# Designing a nanobody against a Staphylococcaceae DUF1934 domain-containing protein

Target sequence: MDKKETMYRINQVVDMNGERKRYEQTVTAEVLERKDRYLRYTEQLDDYEIDVVMRVGDDFIKIQRRGIINMNFHFQQGETTDTFYESPAGKHHFRINTIVLDIGEVAIEIRYELYDHNGKLGDYHYKIRKVG

Starting nanobody, numbered sequentially along its chain: QVQLVETGGGLVQPGGSLKLSCAASGSSLSGYDVGWYRQAPGKQRELVATMTYSGGIYSEDSVKGRFTISRDNAKNTVYLQMNSLKPEDTAVYYCNAGNPFNPLDRYWGQGTQVTVSS

A model of the two together, with the target as the first chain:
Amino acid sequence: MDKKETMYRINQVVDMNGERKRYEQTVTAEVLERKDRYLRYTEQLDDYEIDVVMRVGDDFIKIQRRGIINMNFHFQQGETTDTFYESPAGKHHFRINTIVLDIGEVAIEIRYELYDHNGKLGDYHYKIRKVG
Amino acid sequence: QVQLVETGGGLVQPGGSLKLSCAASGSSLSGYDVGWYRQAPGKQRELVATMTYSGGIYSEDSVKGRFTISRDNAKNTVYLQMNSLKPEDTAVYYCNAGNPFNPLDRYWGQGTQVTVSS
């Protein structure tokens, strides 16, 4: 039973439509260590809370978001994976091509490309690191 | 970073029509889900119509068949065509844009008033 709460800083860089955007948030996650590491935290979307579970395996990361939006991300080094997104606006089918997946004890870094049926939508850089 | 400005509101008689526009600046709306919401006095903000970045459309039952959402990515603008307007459509209408892959990448306009009155 290795549950504890830990603060993480999440940084994202999104390159889309010729524009680079940066996002930062701090979350307090419940961390459970088993064969895989699980981080559970919430995200605020307008007036709604979104429950997030990140599963960190040896060579993959899966992120589930549930609430007014539902989505599943699967990051696997050098692989293109399917993801599905549901919201009141509708359903989406995306593909994620994971370019870099660096999994460490205190920091995780993911670089990936996002695709739909018409082609590439953008480039993403996701970093989450333990604070303190 | 993205600014949304709604225009086209006003006073209209029951049965009339209005077309709202939402111009975006600072970034392209390509890749964003867009939508129109409204808030009547003393009520919570409610969804009216949405369009996914790929063109999927949803409209609330109360406006289905009367309101049509559309977008023109070349003009970076979202529209709401409102026909057969009723007094209960009176509200401030807000434009929204959201990146389905990043909850923090969401933007609201300041709103435009629509008043349907005899």

All structures and binding effects described here are computed predictions rather than measurements.

## CDR3 and CDR2 at the rim

Q: In the binder's CDR3, Arg106 rests against target Leu45 and forms a salt bridge with Asp46. What does Arg106 to Met do?

A: The mutation is predicted to be neutral and is not kept. Methionine retains the Leu45 contact without the salt bridge, while binder Trp108 trades target Asp46 for Tyr48. The charge seems dispensable here.

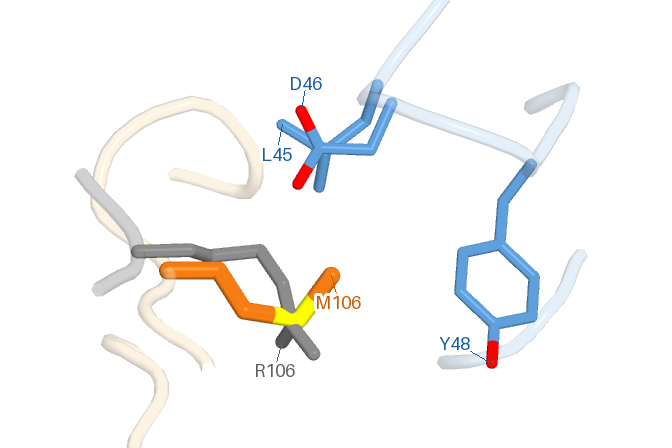
Arg106 to Met, with the old side chain gray, the new one orange, and target Leu45, Asp46 and Tyr48 blue. In every panel, a dashed line is a polar contact in that particular model; the text goes by what most predictions agree on, which may be fewer bonds.

Q: Binder Ser54, in CDR2, grazes target His92. What follows from Ser54 to Thr?

A: Predicted affinity is essentially unchanged, so serine stays. Threonine's extra methyl group may explain its closer packing against His92, but binder Asn102 loses contact with target Tyr23.

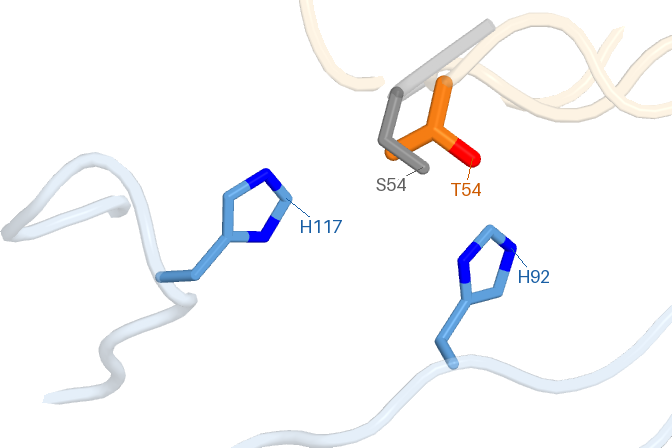
Ser54 to Thr, beside target His92 and His117.

Q: How about Ser54 to Arg, at the same spot beside target His92?

A: This too is predicted to be neutral and is set aside. Arginine forms a salt bridge with target Asp116, which perhaps only repays the cost of shedding water.

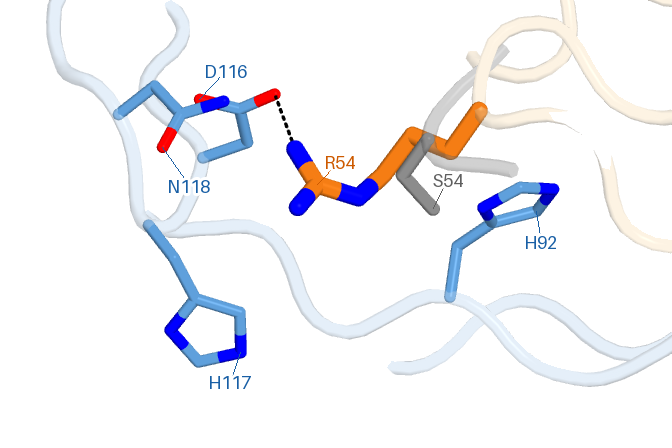
Ser54 to Arg, with target His92, Asp116, His117 and Asn118.

## The loops around target Tyr85, His92 and Phe94

Q: In the binder's CDR1, Ser27 hydrogen-bonds to target Glu19 and Lys21, Ser28 brushes Asn17 and Glu19, and Asp33 touches Ala89 and hydrogen-bonds to His92. What happens with Ser27 to Asn, Ser28 to Gln and Asp33 to Tyr together?

A: The design is predicted to bind more weakly and is dropped. It cannot be placed reliably on the target, so contacts cannot show which mutation is responsible.

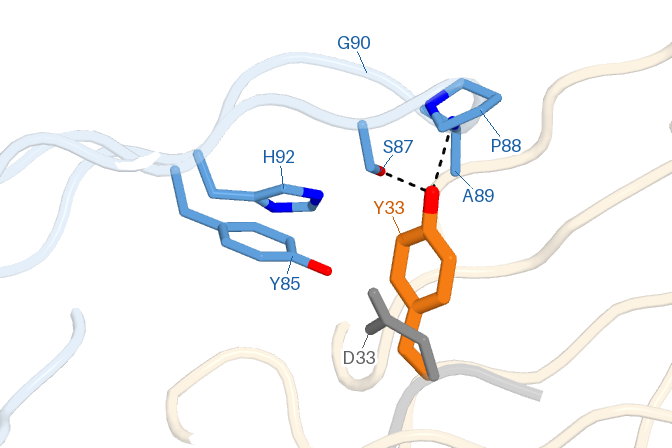
Asp33 to Tyr, near target Tyr85, Ala89 and His92.

Q: Binder Pro100, in CDR3, lies against target Tyr85. Does Pro100 to His matter?

A: Little change in binding is expected, and proline stays. Histidine touches both Tyr85 and target Phe94, but losing proline's rigidity may offset the added contact.

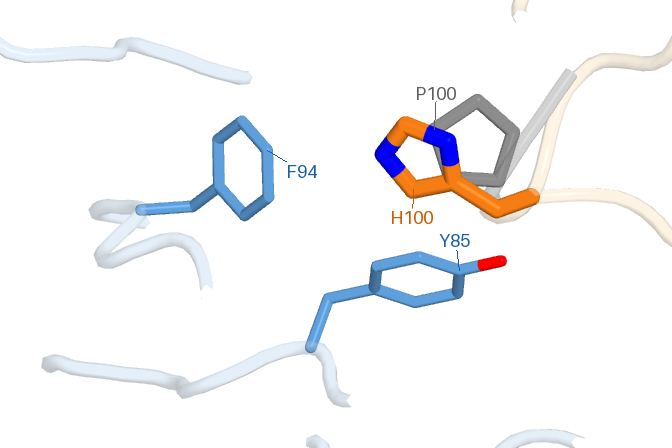
Pro100 to His, with target Tyr85 and Phe94.

Q: Binder Tyr53, in CDR2, touches target His92, Phe94 and Leu121 and hydrogen-bonds to Asp116. In CDR3, Phe101 sits among target Phe73, Thr83, Phe94, Leu114 and Tyr124, and Arg106 pairs with target Asp46. What comes of Tyr53 to His, Phe101 to Glu and Arg106 to Lys?

A: Predicted affinity decreases, leaving the starting nanobody as the best design so far. No dependable binding geometry emerges. Putting glutamate's charge in a hydrophobic pocket is a plausible cause, although that mutation is not tested alone.

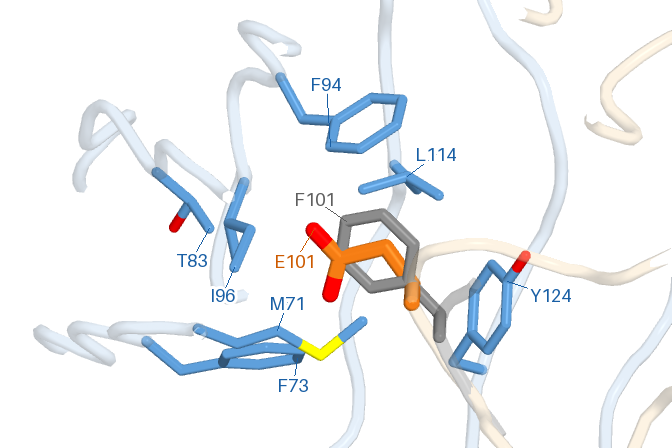
Phe101 to Glu, among target Phe73, Phe94, Leu114 and Tyr124.

Q: Binder Thr52, in CDR2, presses against target Ala89 and His92. What is the effect of Thr52 to Ser?

A: The mutation is expected to help and is carried forward. Serine only skims those residues, but hydrogen bonds appear from binder Asp33, Asn99 and Tyr107 to target Tyr85, Tyr124 and Tyr23, respectively. Removing a methyl group may let the loops settle differently.

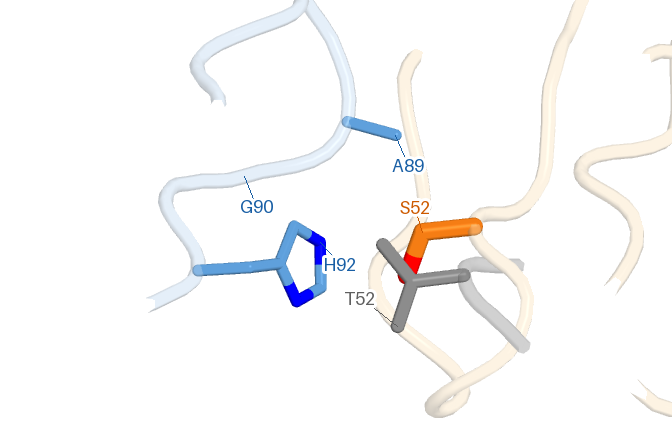
Thr52 to Ser, beside target Ala89, Gly90 and His92.

## CDR3 along the target's strands

Q: Binder Leu104 leans on target Tyr23 and Gln25. How does Leu104 to Gln fare?

A: Predicted affinity increases, and Gln104 joins the best design so far. It keeps the Tyr23 contact and hydrogen-bonds to Gln25, suggesting that an amide suits this polar neighbour. Binder Phe101 also gains contact with target Met71, and binder Pro103 with target Ile50.

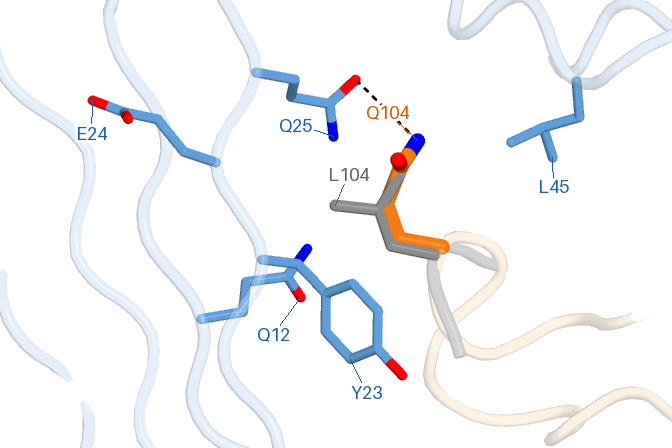
Leu104 to Gln, with target Tyr23, Gln25 and Leu45.

Q: Binder Asn102 now hydrogen-bonds to target Gln12 and touches Val14. What about Asn102 to Ala?

A: This is predicted to strengthen binding and is kept. Alanine makes only glancing contact with target Gln12, Val14 and Tyr124, so the contacts do not explain the gain.

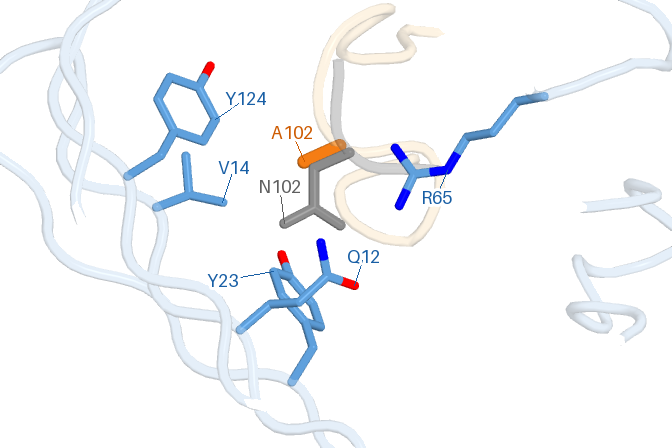
Asn102 to Ala, near target Gln12, Val14 and Tyr124.

Q: Binder Asp33 hydrogen-bonds to target Tyr85, Pro103 lies against target Leu45, Ile50 and Arg65, and Arg106 now just grazes target Asp46. What do Asp33 to Phe, Pro103 to Tyr and Arg106 to Phe do together?

A: They are predicted to be strongly deleterious and are discarded. On the target, Phe33 meets Tyr85 and His92, Tyr103 meets Glu43 and Arg65, and Phe106 meets Leu45 and Ile68. However, hydrogen bonds from binder Asp33 and Ser54 disappear. The bulky rings may distort the fit, though none can be blamed individually.

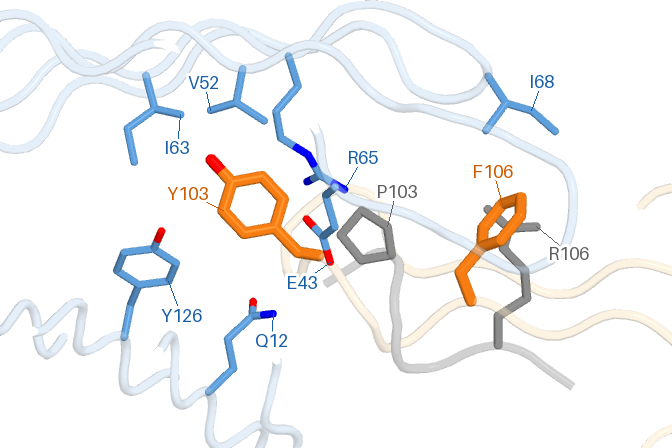
Pro103 to Tyr and Arg106 to Phe, with target Glu43, Arg65 and Ile68.

## CDR1, CDR2 and their neighbours

Q: Binder Ser52 lightly contacts target Tyr85, Ala89 and His92. What does Ser52 to Thr do in this newer setting?

A: The reversal is expected to hurt, so serine remains. Threonine touches and hydrogen-bonds to His92, while binder Gln1 loses its backbone hydrogen bond to target Glu19. Both comparisons at this position suggest that the smaller residue allows a better overall fit.

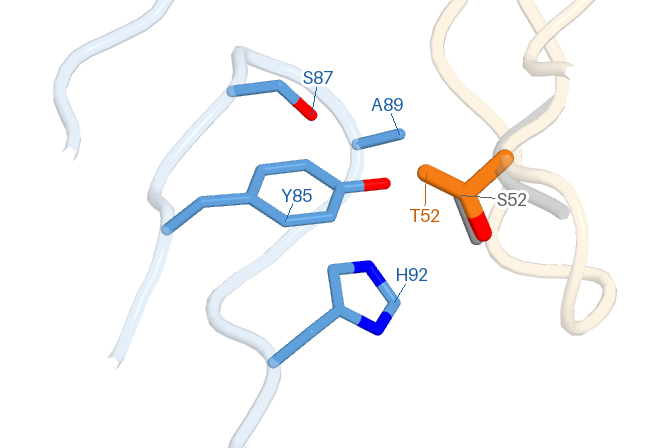
Ser52 to Thr, beside target Tyr85, Ala89 and His92.

Q: Binder Ser27 and Ser54 hydrogen-bond to target Glu19 and His92, respectively, and Ile57 in CDR2 brushes target Ala89. What results from Ser27 to Asn, Ser54 to Leu and Ile57 to Thr?

A: The design is predicted to bind more tightly, and all three are kept. Asn27 holds Glu19 and adds a hydrogen bond to the backbone of target Asn17. Leu54 gives up the His92 bond, and it and Thr57 make only faint contact. Asparagine's longer reach may contribute, but its effect is not isolated.

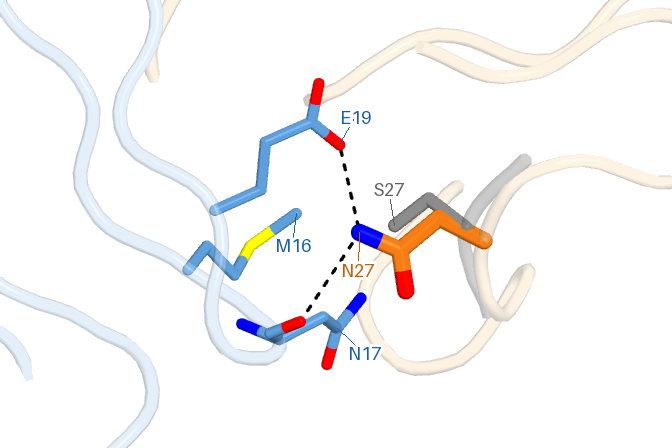
Ser27 to Asn, with target Met16, Asn17 and Glu19.

Q: Binder Tyr32, in CDR1, rests on target Met16 and hydrogen-bonds to Lys21. How does Tyr32 to Arg compare?

A: Predicted affinity decreases sharply, and tyrosine stays. Arginine loses both interactions and brings a positive charge close to Lys21, probably causing repulsion. Binder Ser28 and Asn99 also lose hydrogen bonds.

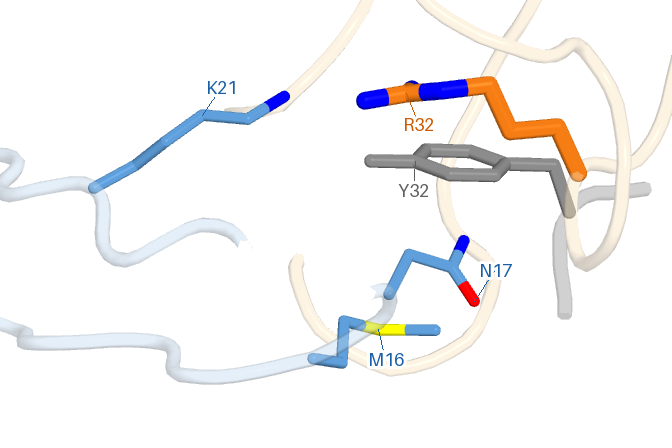
Tyr32 to Arg, near target Met16, Asn17 and Lys21.

Q: Binder Tyr58, in CDR2, covers target Pro88 and Ala89. What does Tyr58 to Leu change?

A: It is predicted to weaken binding and is not adopted. Leucine reaches only Pro88. Despite new contacts elsewhere, a broad, flat ring seems to suit this target loop better.

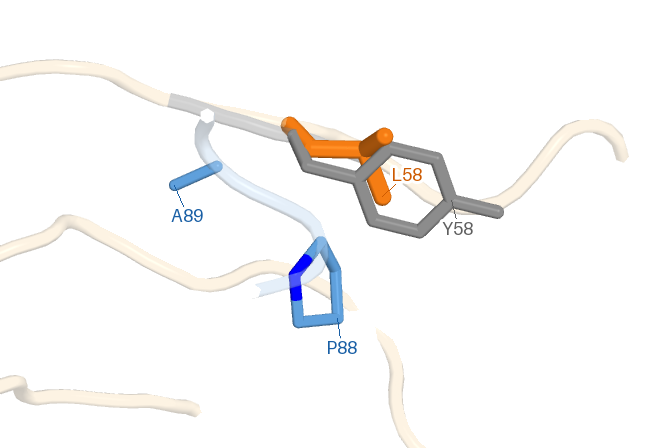
Tyr58 to Leu, with target Pro88 and Ala89.

Q: Binder Tyr53 contacts target Tyr85, Leu121 and Asp116, Phe101 fills the target's hydrophobic pocket, and Gln104 contacts target Tyr23, Gln25 and Leu45. What happens with Tyr53 to Glu, Phe101 to Asn and Gln104 to Gly?

A: This design is predicted to bind far more weakly and is dropped. Its placement on the target is uncertain. Lost aromatic packing, an acid near Asp116 and a more flexible CDR3 could each contribute.

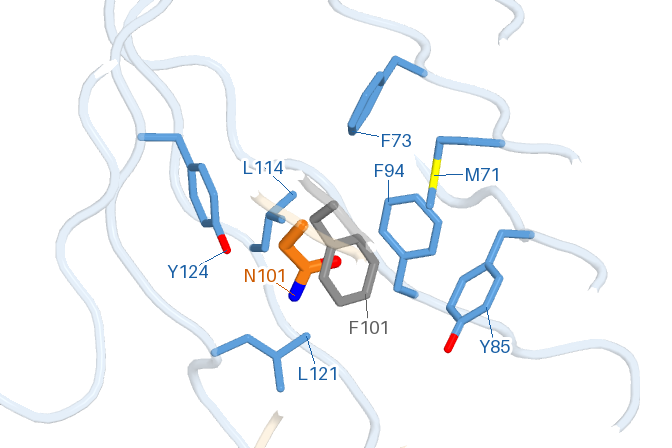
Phe101 to Asn, overlaid on the earlier design's pose, among target Met71, Tyr85, Phe94, Leu114 and Tyr124.

Q: Binder Ser30, in CDR1, makes a backbone hydrogen bond to target Asn17. What about Ser30 to Thr?

A: The mutation is predicted to be neutral, so serine is retained. The bond persists, probably because it does not depend on the side chain.

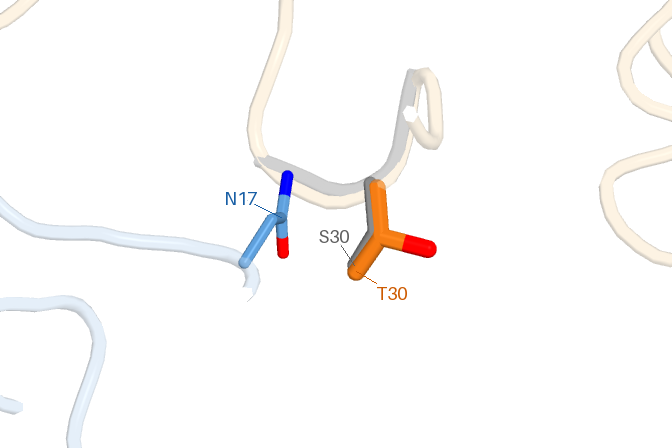
Ser30 to Thr, beside target Asn17.

## The whole interface

The best design overall carries Ser27 to Asn, Thr52 to Ser, Ser54 to Leu, Ile57 to Thr, Asn102 to Ala and Leu104 to Gln. It is predicted to bind far more tightly than the starting nanobody, with a confidently modelled interface.

Final sequence: QVQLVETGGGLVQPGGSLKLSCAASGNSLSGYDVGWYRQAPGKQRELVATMSYLGGTYSEDSVKGRFTISRDNAKNTVYLQMNSLKPEDTAVYYCNAGNPFAPQDRYWGQGTQVTVSS

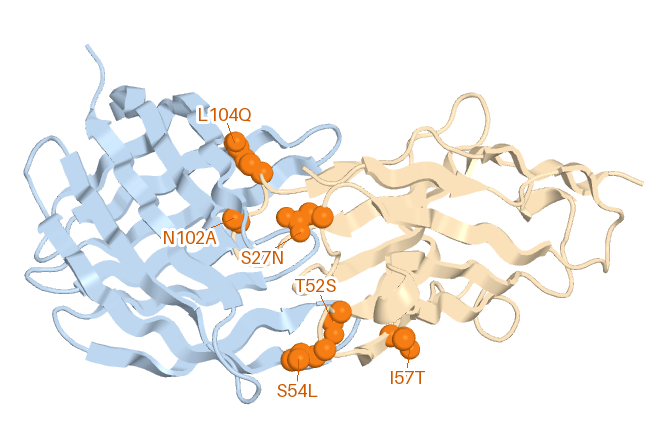
The final complex, with the target pale blue, the binder pale orange and the mutated side chains as orange spheres.

The predictions favor a binder with aromatic anchors: Phe101 in the pocket of target Met71, Tyr85, Phe94, Leu114, Leu121 and Tyr124, Tyr53 beside it, Tyr32 at target Met16 and Lys21, and Tyr58 over target Pro88 and Ala89. Around these, they favor matched polar groups, most clearly binder Gln104 opposite target Gln25. Binder Asn27, Asp33 and Asp105 also pair with target Glu19, Tyr85 and Lys21, respectively, though none is tested alone.

Small side chains are preferred at binder positions 52 and 102, while 30, 54, 100 and 106 tolerate the single mutations tried. The predictions argue against a positive charge beside target Lys21 and, less certainly because the mutations come in groups, against polar replacements for Phe101 or bulky rings at 33, 103 and 106 together.